Engineer: The target is a cupin from Amycolatopsis, possibly one domain of the protein: AAMSVGFARYGKGEKNPWKMTYDEALVITSGTFTVEGPSGSVTARAGEVIYLRSGTEVVYAADEDTELVYVTYPHWLAATESSVEAHRLGDFHEA

The starting design is a nanobody: EVQLVESGGGLVRAGGSLRLSCAASLRTSLFSRAKFGWFRQDPGKEREFVAAILWSSGFASYPDSVKGRFTISKDNARNAVYLQMNNLKPEDTAVYYCAVDLSGPGAGGRWAYWGQGTQVTVSS

Computed backbone of the complex, before any changes:
């Protein structure tokens, strides 16, 4: 498959820095979620969507306990393994 | 298989300190993508996020309620994660749980694996 889809759960105050090697849509299903980027931050609540382009360096941040669905194109693992960001996978290349 | 064992809980007076430990058993290759967390829960209430650390980078995050008082840390040699709790208050009384998240992309994250918990009681 060319895309990946998954679920995530964040606790209020949790943050995760990441550099996008794929395009990503985040569908917020519960809570309030912010993506901090170099040009500013985007905040979404349940029922709203955040879109991130490949190449963007971000920090995912949960303003409240949050649940979301992520969708990536291409598949996040393949895109990351073929990029300069592959080191974030450590020595582990098998899922 | 993933196994997390917490220790270090106990009874302490307000203003005191405790250090919680979480010994992690998982394949060595999984640590590089692991995020460890501490959560706490009073009976009848929802679990509350307390602290998280990305194993590979050491990046830590905290909610405002504990920021400045609690510090999460790791020990690569011992495969352990710690929570240093200073200036404890009665409202910090809870069962504290260690958890690990091994999910995939940076936006991903499901706290799928949990320890049995350790009680922290702060008396006035």
């Amino acid at each position: 498959a060319a895309m990946s889809v998954g679920f995530a759960r964040y606790g209020k105050g949790e943050k995760n820095p990441w550099k996008m090697t794929y395009d990503e849509a985040l569908v917020i299903t519960s809570g309030t979620f912010t993506v901090e980027g170099p040009s500013g931050s985007v905040t979404a609540r349940a029922g709203e969507v955040i879109y991130l382009r490949s190449g963007t360096e971000v920090v995912y941040a949960a303003d409240e306990d949050t649940e979301l669905v992520y969708v990536t194109y291409p598949h996040w693992l393949a895109a990351t393994e073929s990029s300069v960001e592959a080191h974030r996978l450590g020595d582990f290349h098998e899922a | 298989e993933v196994q997390l064992v917490e220790s270090g809980g106990g009874l302490v007076r307000a203003g005191g300190s405790l250090r919680l430990s979480c010994a992690a058993s998982l394949r060595t290759s999984l640590f590089s993508r692991a995020k460890f967390g501490w959560f706490r829960q009073d009976p009848g209430k929802e679990r509350e996020f307390v602290a998280a650390i990305l194993w590979s980078s050491g990046f830590a995050s905290y909610p405002d309620s504990v920021k400045g008082r609690f510090t999460i840390s790791k020990d690569n040699a011992r495969n352990a994660v710690y929570l240093q709790m200073n200036n404890l208050k009665p409202e910090d009384t809870a069962v504290y749980y260690c958890a690990v998240d091994l999910s995939g992309p940076g936006a991903g994250g499901r706290w799928a694996y949990w320890g049995q918990g350790t009680q922290v009681t702060v008396s006035s």

How does it sit, numbering each chain sequentially rather than by an antibody scheme?

Analyst: Its CDR3 lies across the target's strands, meeting F7, R9, Y10, Y60 and Y70, and reaches helical W76. Binder K35 forms a salt bridge with target E14, while framework F49 and CDR2 cover the target's G11 to P17 stretch. CDR1 meets target L89 and F92 in a loop. Every structure and outcome here is a computer prediction, not a measurement.

Engineer: In CDR3, R110 rests on target F7 and W111 on target E14. Is the R110Y/W111Y variant predicted to lose affinity?

Analyst: No, it is predicted to gain, and becomes the incumbent. Y110 only grazes F7, but Y111 keeps the E14 contact and adds a hydrogen bond. A hydroxyl plausibly suits that carboxylate, though neither change is tested alone.

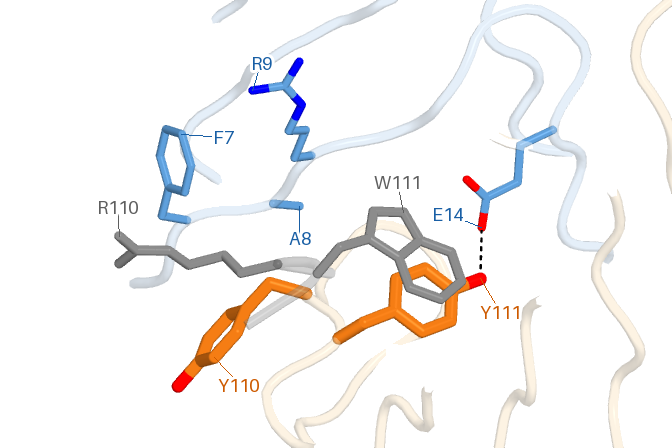
R110Y/W111Y near target F7, R9 and E14, with old side chains gray, new ones orange and target residues blue. The close-ups each come from a single predicted structure, whose polar contacts are dashed; a bond that most other predictions lack is treated as absent in the text.

Engineer: A107 in CDR3 touches target Y60, and its backbone hydrogen-bonds to target Y10. Would A107P make the binder better?

Analyst: Probably not; it looks worse in the model. Proline keeps both interactions and also touches target E24 and Y70, so the contacts don't explain the decline.

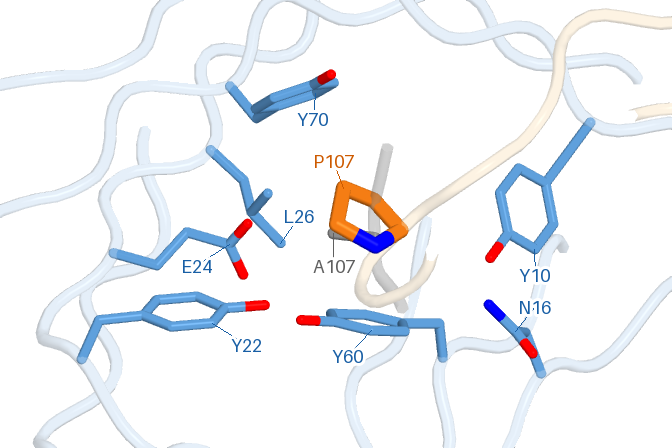
A107P among target Y10, E24, Y60 and Y70.

Engineer: Take S56N/D101N/A107P, with the same alanine replaced. Neither S56 in CDR2 nor D101 in CDR3 has a steady target contact. Does this tend to improve or spoil binding?

Analyst: It is predicted to improve it, and all three changes carry forward. P107 touches target E24, Y60 and Y70 without the Y10 bond, N56 skims target H87 to G90, and N101 makes no steady contact. Since proline alone fares worse, one or both asparagines seem to matter, perhaps by influencing loop shape.

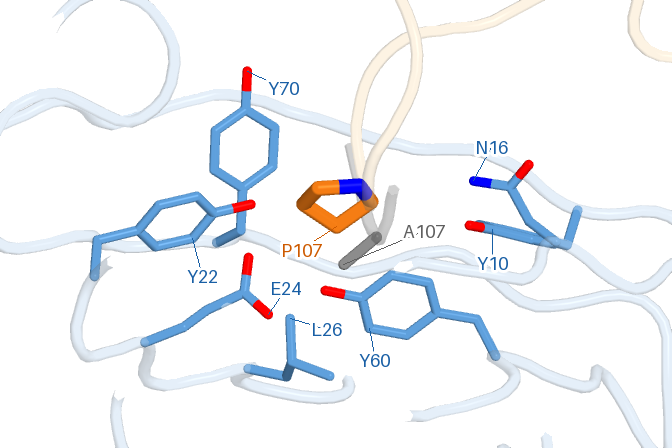
A107P beside target Y10, E24, Y60 and Y70.

Engineer: P105 in CDR3 now lies against target W18 and W76. Assume P105K were introduced. Is binding predicted to drop?

Analyst: No, it's predicted to rise, giving a new incumbent. K105 runs along target Y22, Y70 and W76 and forms a salt bridge with E24. Lysine probably fits because its hydrocarbon stem lies against the rings while its charged tip reaches the acid. Binder P107 also gains target L68, though G106 loses a bond to target N16.

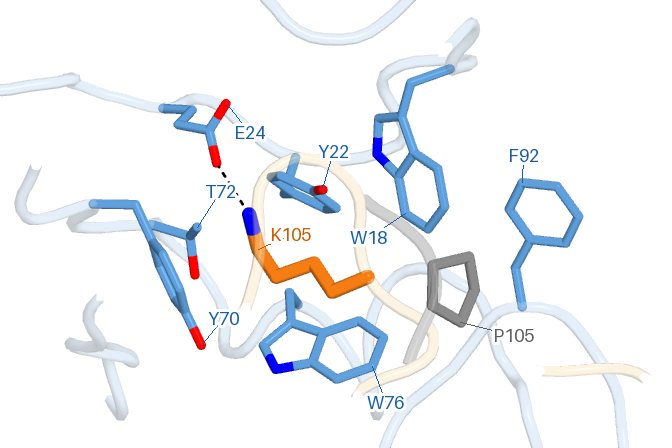
P105K with target Y22, E24, Y70 and W76.

Engineer: S32 in CDR1 bonds to the backbone of target G90, and S61 in CDR2 to that of K15, also touching E14. The G106 backbone bonds to target W18 and Y60. Would S32Y/S61R/G106Y bind any differently from the incumbent?

Analyst: Yes, far more weakly by prediction. The model cannot place this design reliably. Three small residues become bulky, so crowding is plausible, but no single change can be blamed.

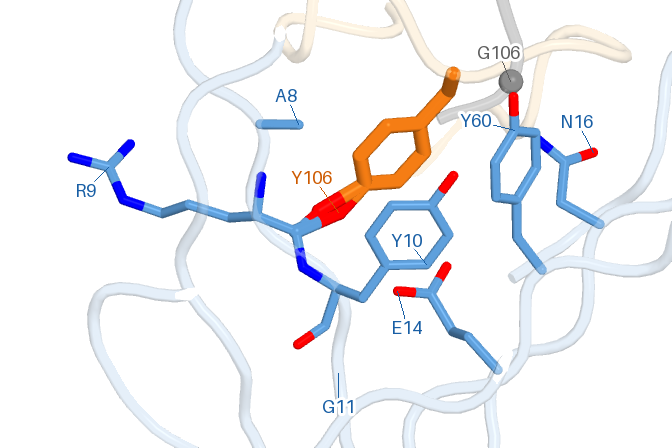
G106Y near target Y10, N16 and Y60.

Engineer: Next is S32R/A52H/G109W. S32 holds that G90 bond, A52 in CDR2 grazes target E14, and G109 pairs backbone to backbone with target F7 and R9. Is affinity expected to fall?

Analyst: Yes, steeply in the prediction. R32 only brushes target L89, and W109 lies against A8 and R9 but loses the F7 pairing. H52 bonds to target E14 and K15, while binder K35 and S61 lose contacts there. The histidine may displace existing interactions rather than add to them.

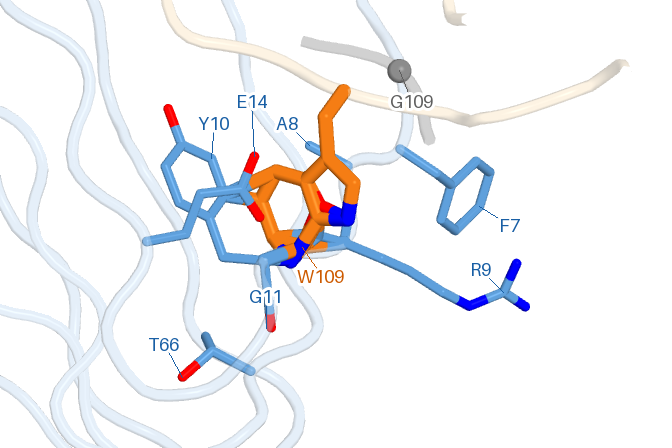
G109W beside target F7, A8 and R9.

Engineer: L54 in CDR2 covers target P17, G106 bonds to target W18 and Y60, and Y111 to E14. Would L54E/G106A/Y111W be an improvement?

Analyst: Probably not; the prediction is far worse. E54 trades P17 for a bond to target N16. A106 touches N16, W18 and Y60 without glycine's bonds, and W111 gives up the E14 bond. Any of these losses could contribute.

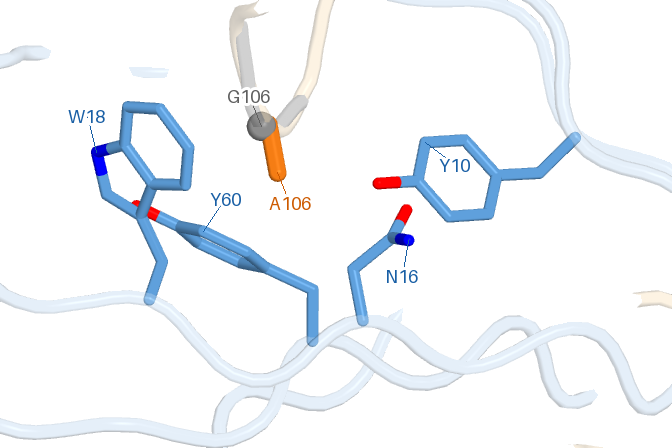
G106A among target N16, W18 and Y60.

Engineer: S61 holds target E14 and K15, P107 nestles among target Y10, L26, Y60 and L68, and G108 skims F7, A8 and Y70. Does S61A/P107A/G108D help or harm binding?

Analyst: It is predicted to harm it badly. The binder shifts, and K35 loses its salt bridge to target E14. A61 moves to target P17 and V59, A107 lacks the leucine contacts, and D108 makes only glancing ones. A charge may be awkward beside this hydrophobic pocket, but it isn't isolated.

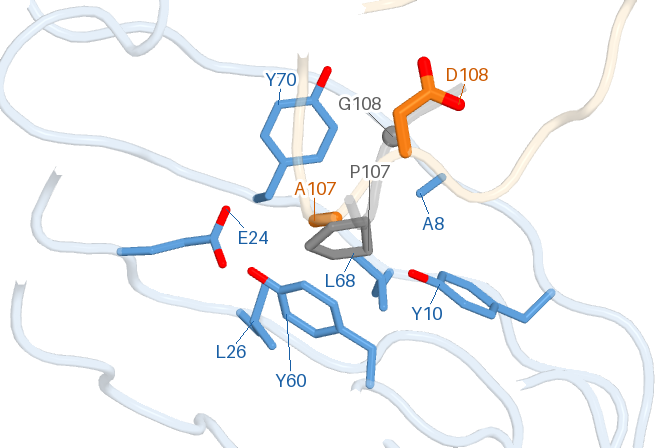
P107A/G108D near target Y10, L26, Y60 and L68.

Engineer: Assume P107L alone were introduced at that same pocket. Is binding predicted to drop?

Analyst: No, it's predicted to stay level, so proline remains. Leucine keeps proline's partners and adds target F33 and Y70. The pocket seems to accept either nonpolar side chain, and extra contact brings no evident gain.

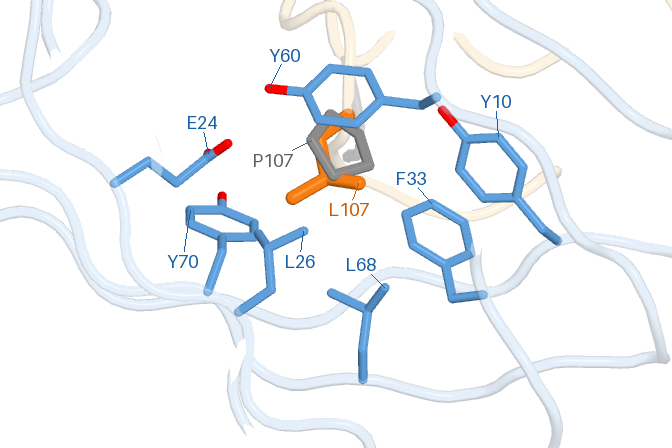
P107L among target Y10, L26, F33, Y60, L68 and Y70.

Engineer: K35 in CDR1 has the salt bridge to target E14 and hydrogen bonds to N16 and the K15 backbone. Would K35Y bind any differently?

Analyst: Yes, much more weakly in the model, with no dependable docking arrangement. This lone change points to K35 as an anchor. Tyrosine lacks the charge, and its rigid ring probably cannot reproduce that bonding network.

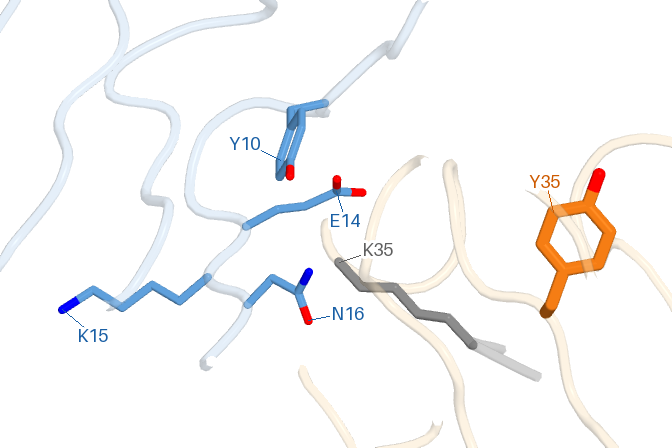
K35Y near target E14, K15 and N16.

Engineer: S29 in CDR1 just brushes target G90. Does the S29G variant lose affinity?

Analyst: No, predicted affinity is preserved, and the incumbent stays. Glycine makes a backbone bond with target D91, apparently worth little at this edge of the interface.

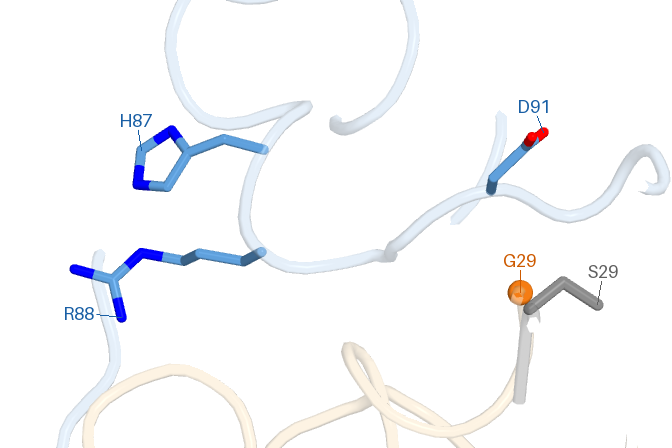
S29G near target R88 and D91.

Engineer: Would S29H, replacing the same lightly engaged serine, make the binder better?

Analyst: Probably not; it looks unchanged in the model. Histidine leans on target D91 and H93, while binder K35 loses its bond to target K15. With small and large residues faring alike, position 29 seems permissive.

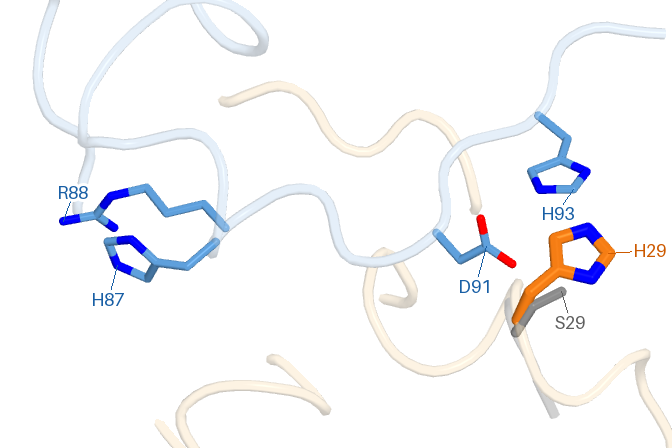
S29H beside target D91 and H93.

Engineer: F59 in CDR2 covers target K15 and P17, and K105 reaches E24 past the target's rings. Does F59R/K105M tend to improve or spoil binding?

Analyst: It is predicted to spoil it severely, and no trustworthy placement emerges. Methionine cannot form the salt bridge, and arginine puts a positive charge near target K15. Either could be responsible.

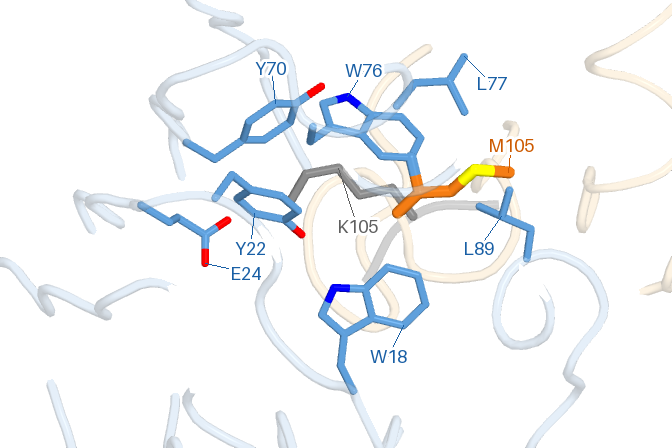
K105M near target Y22, E24, Y70 and W76.

Engineer: R27 in CDR1 has no steady contact, S32 bonds to target G90, and L54 covers target P17. With R27S/S32Y/L54V, is binding predicted to drop?

Analyst: Yes, it's predicted to drop. S27 stays unengaged, Y32 touches G90 without the bond, and the shorter V54 leaves P17 and only grazes target N16. A new bond from binder N56 to target R88 apparently doesn't compensate.

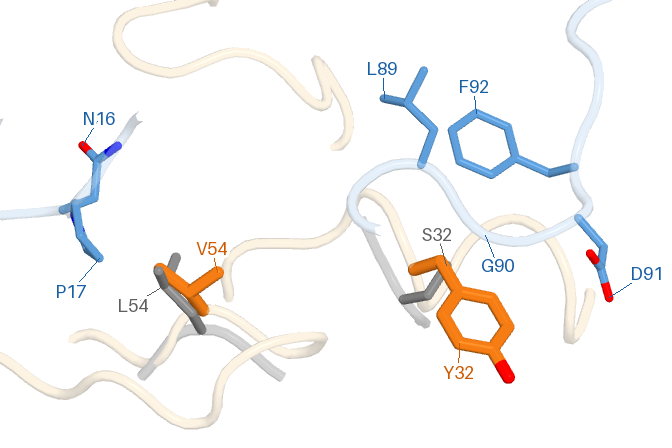
S32Y/L54V near target N16, P17 and G90.

Engineer: N56 lacks a steady contact in the incumbent, and G104 in CDR3 skims target W18, W76 and F92. Would N56I/G104S bind any differently?

Analyst: Yes, more weakly by prediction. I56 stays unengaged and the S104 backbone bonds to target N16, but the binder shifts. K105 loses target Y22 and the E24 salt bridge, which may account for the decline.

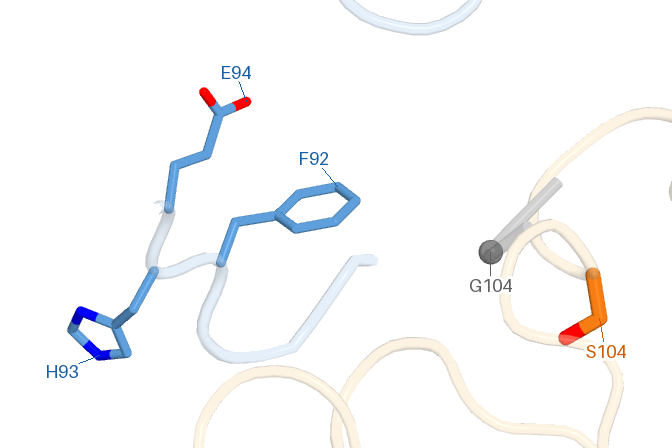
G104S with target F92, H93 and E94.

Engineer: Consider L30M/G104D/Y110I. L30 in CDR1 has no steady contact, G104 has those light ones, and Y110 grazes target R9. Is affinity lost?

Analyst: Yes, a loss is predicted. M30 stays unengaged, D104 meets target W76, and I110 meets F7. Binder P107 gains a backbone bond to target Y10 but loses its snug contact with Y10 and L68, so CDR3 may sit less well.

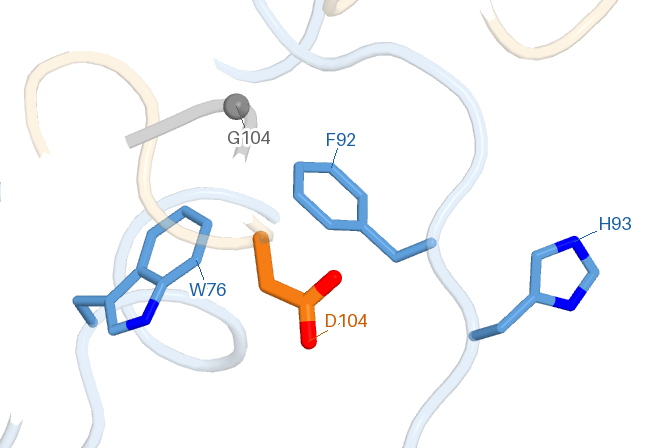
G104D near target W76 and F92, with the old binder overlaid on the new pose.

Engineer: R27 is unengaged, R33 in CDR1 lies against target F92, and P107 occupies its pocket. Would R27Q/R33W/P107W make a better design?

Analyst: Probably not; it is modelled as far worse. Q27 stays unengaged and W33 keeps F92, but W107 leaves the pocket for target N16. The binder shifts, and G109 loses its strand pairing. Tryptophan may be too large where leucine fits, though it isn't tested alone.

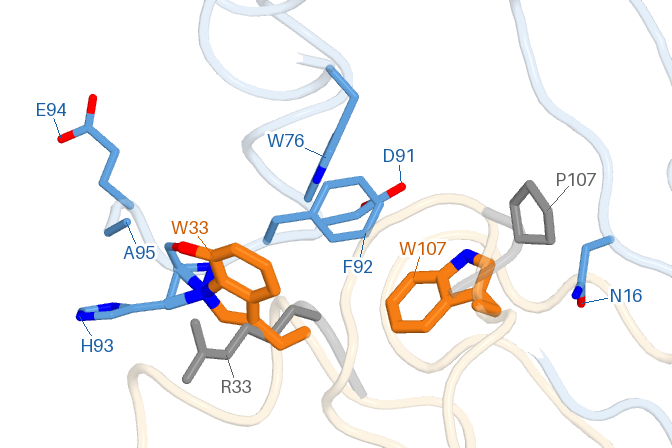
R33W/P107W with target N16 and F92, the old binder overlaid on the new pose.

Engineer: In CDR3, S103 brushes target W76 and F92, K105 pairs with E24, and G106 bonds to W18 and Y60. Does S103G/K105H/G106F help or hurt?

Analyst: It is expected to hurt. G103 has no steady contact, and H105 loses the salt bridge. F106 lies against target W18, Y70 and W76, while binder P107 loses most of its pocket. Aromatic contact seems a poor exchange for the earlier arrangement.

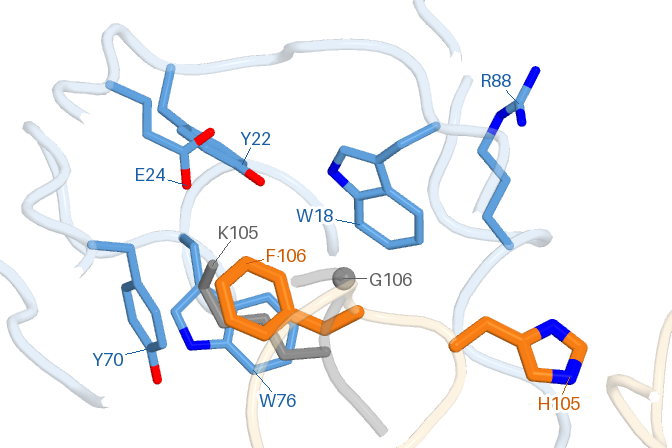
K105H/G106F near target W18, E24, Y70 and W76, with the old binder overlaid on the new pose.

Engineer: L54 covers target P17, L102 in CDR3 has no steady contact, and G109 pairs with target F7 and R9. Assume L54S/L102M/G109S were introduced. Is binding predicted to drop?

Analyst: Yes, predicted to drop. S54 loses P17, and M102 stays unengaged. S109 touches target Y10 and bonds to E14 but loses the F7 pairing, and binder P107 leaves target L26 and L68. The new polar contact probably cannot offset the lost hydrophobic ones.

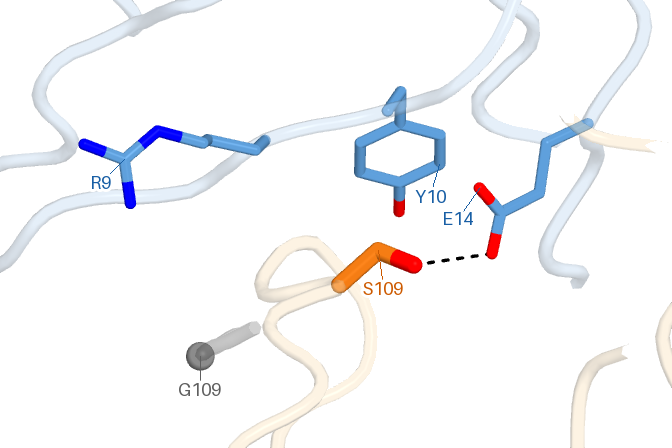
G109S near target R9, Y10 and E14, with the old binder overlaid on the new pose.

Engineer: Which design comes out best overall?

Analyst: The one carrying S56N/D101N/P105K/A107P/R110Y/W111Y. It is predicted to bind far better than the start, with a confidently modelled interface.

Its sequence is: EVQLVESGGGLVRAGGSLRLSCAASLRTSLFSRAKFGWFRQDPGKEREFVAAILWNSGFASYPDSVKGRFTISKDNARNAVYLQMNNLKPEDTAVYYCAVNLSGKGPGGYYAYWGQGTQVTVSS

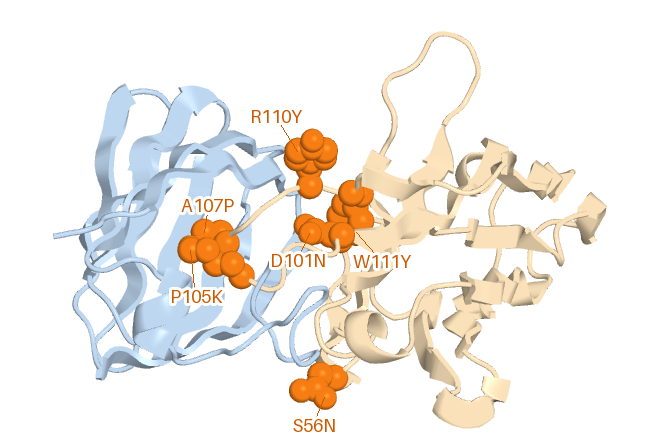
The whole final complex, with the target pale blue, the binder pale orange and side chains that differ from the start as orange spheres.

Engineer: What does this target want from a binder?

Analyst: The predictions favor lysines facing two target acids: binder K35 at E14, and K105 reaching past aromatic rings to E24. These have the clearest support from single changes. They also favor a moderately sized nonpolar residue at binder 107, proline or leucine, in the target's Y10, L26, Y60 and L68 pocket, although proline's gain depends on accompanying changes. Binder 29 seems tolerant.

Evidence from combined changes is less certain. It favors binder glycines at 104, 106 and 109, the last two bonding through their backbones, and hydrophobic L54 and F59 over target P17. It also favors serines at binder 32 and 61 for bonding to the target's backbone, and tyrosine at 111 beside target E14.

The predictions argue against replacing either lysine, crowding the CDR3 glycines or oversizing 107, and against adding contacts that cost the existing salt bridges or strand pairing.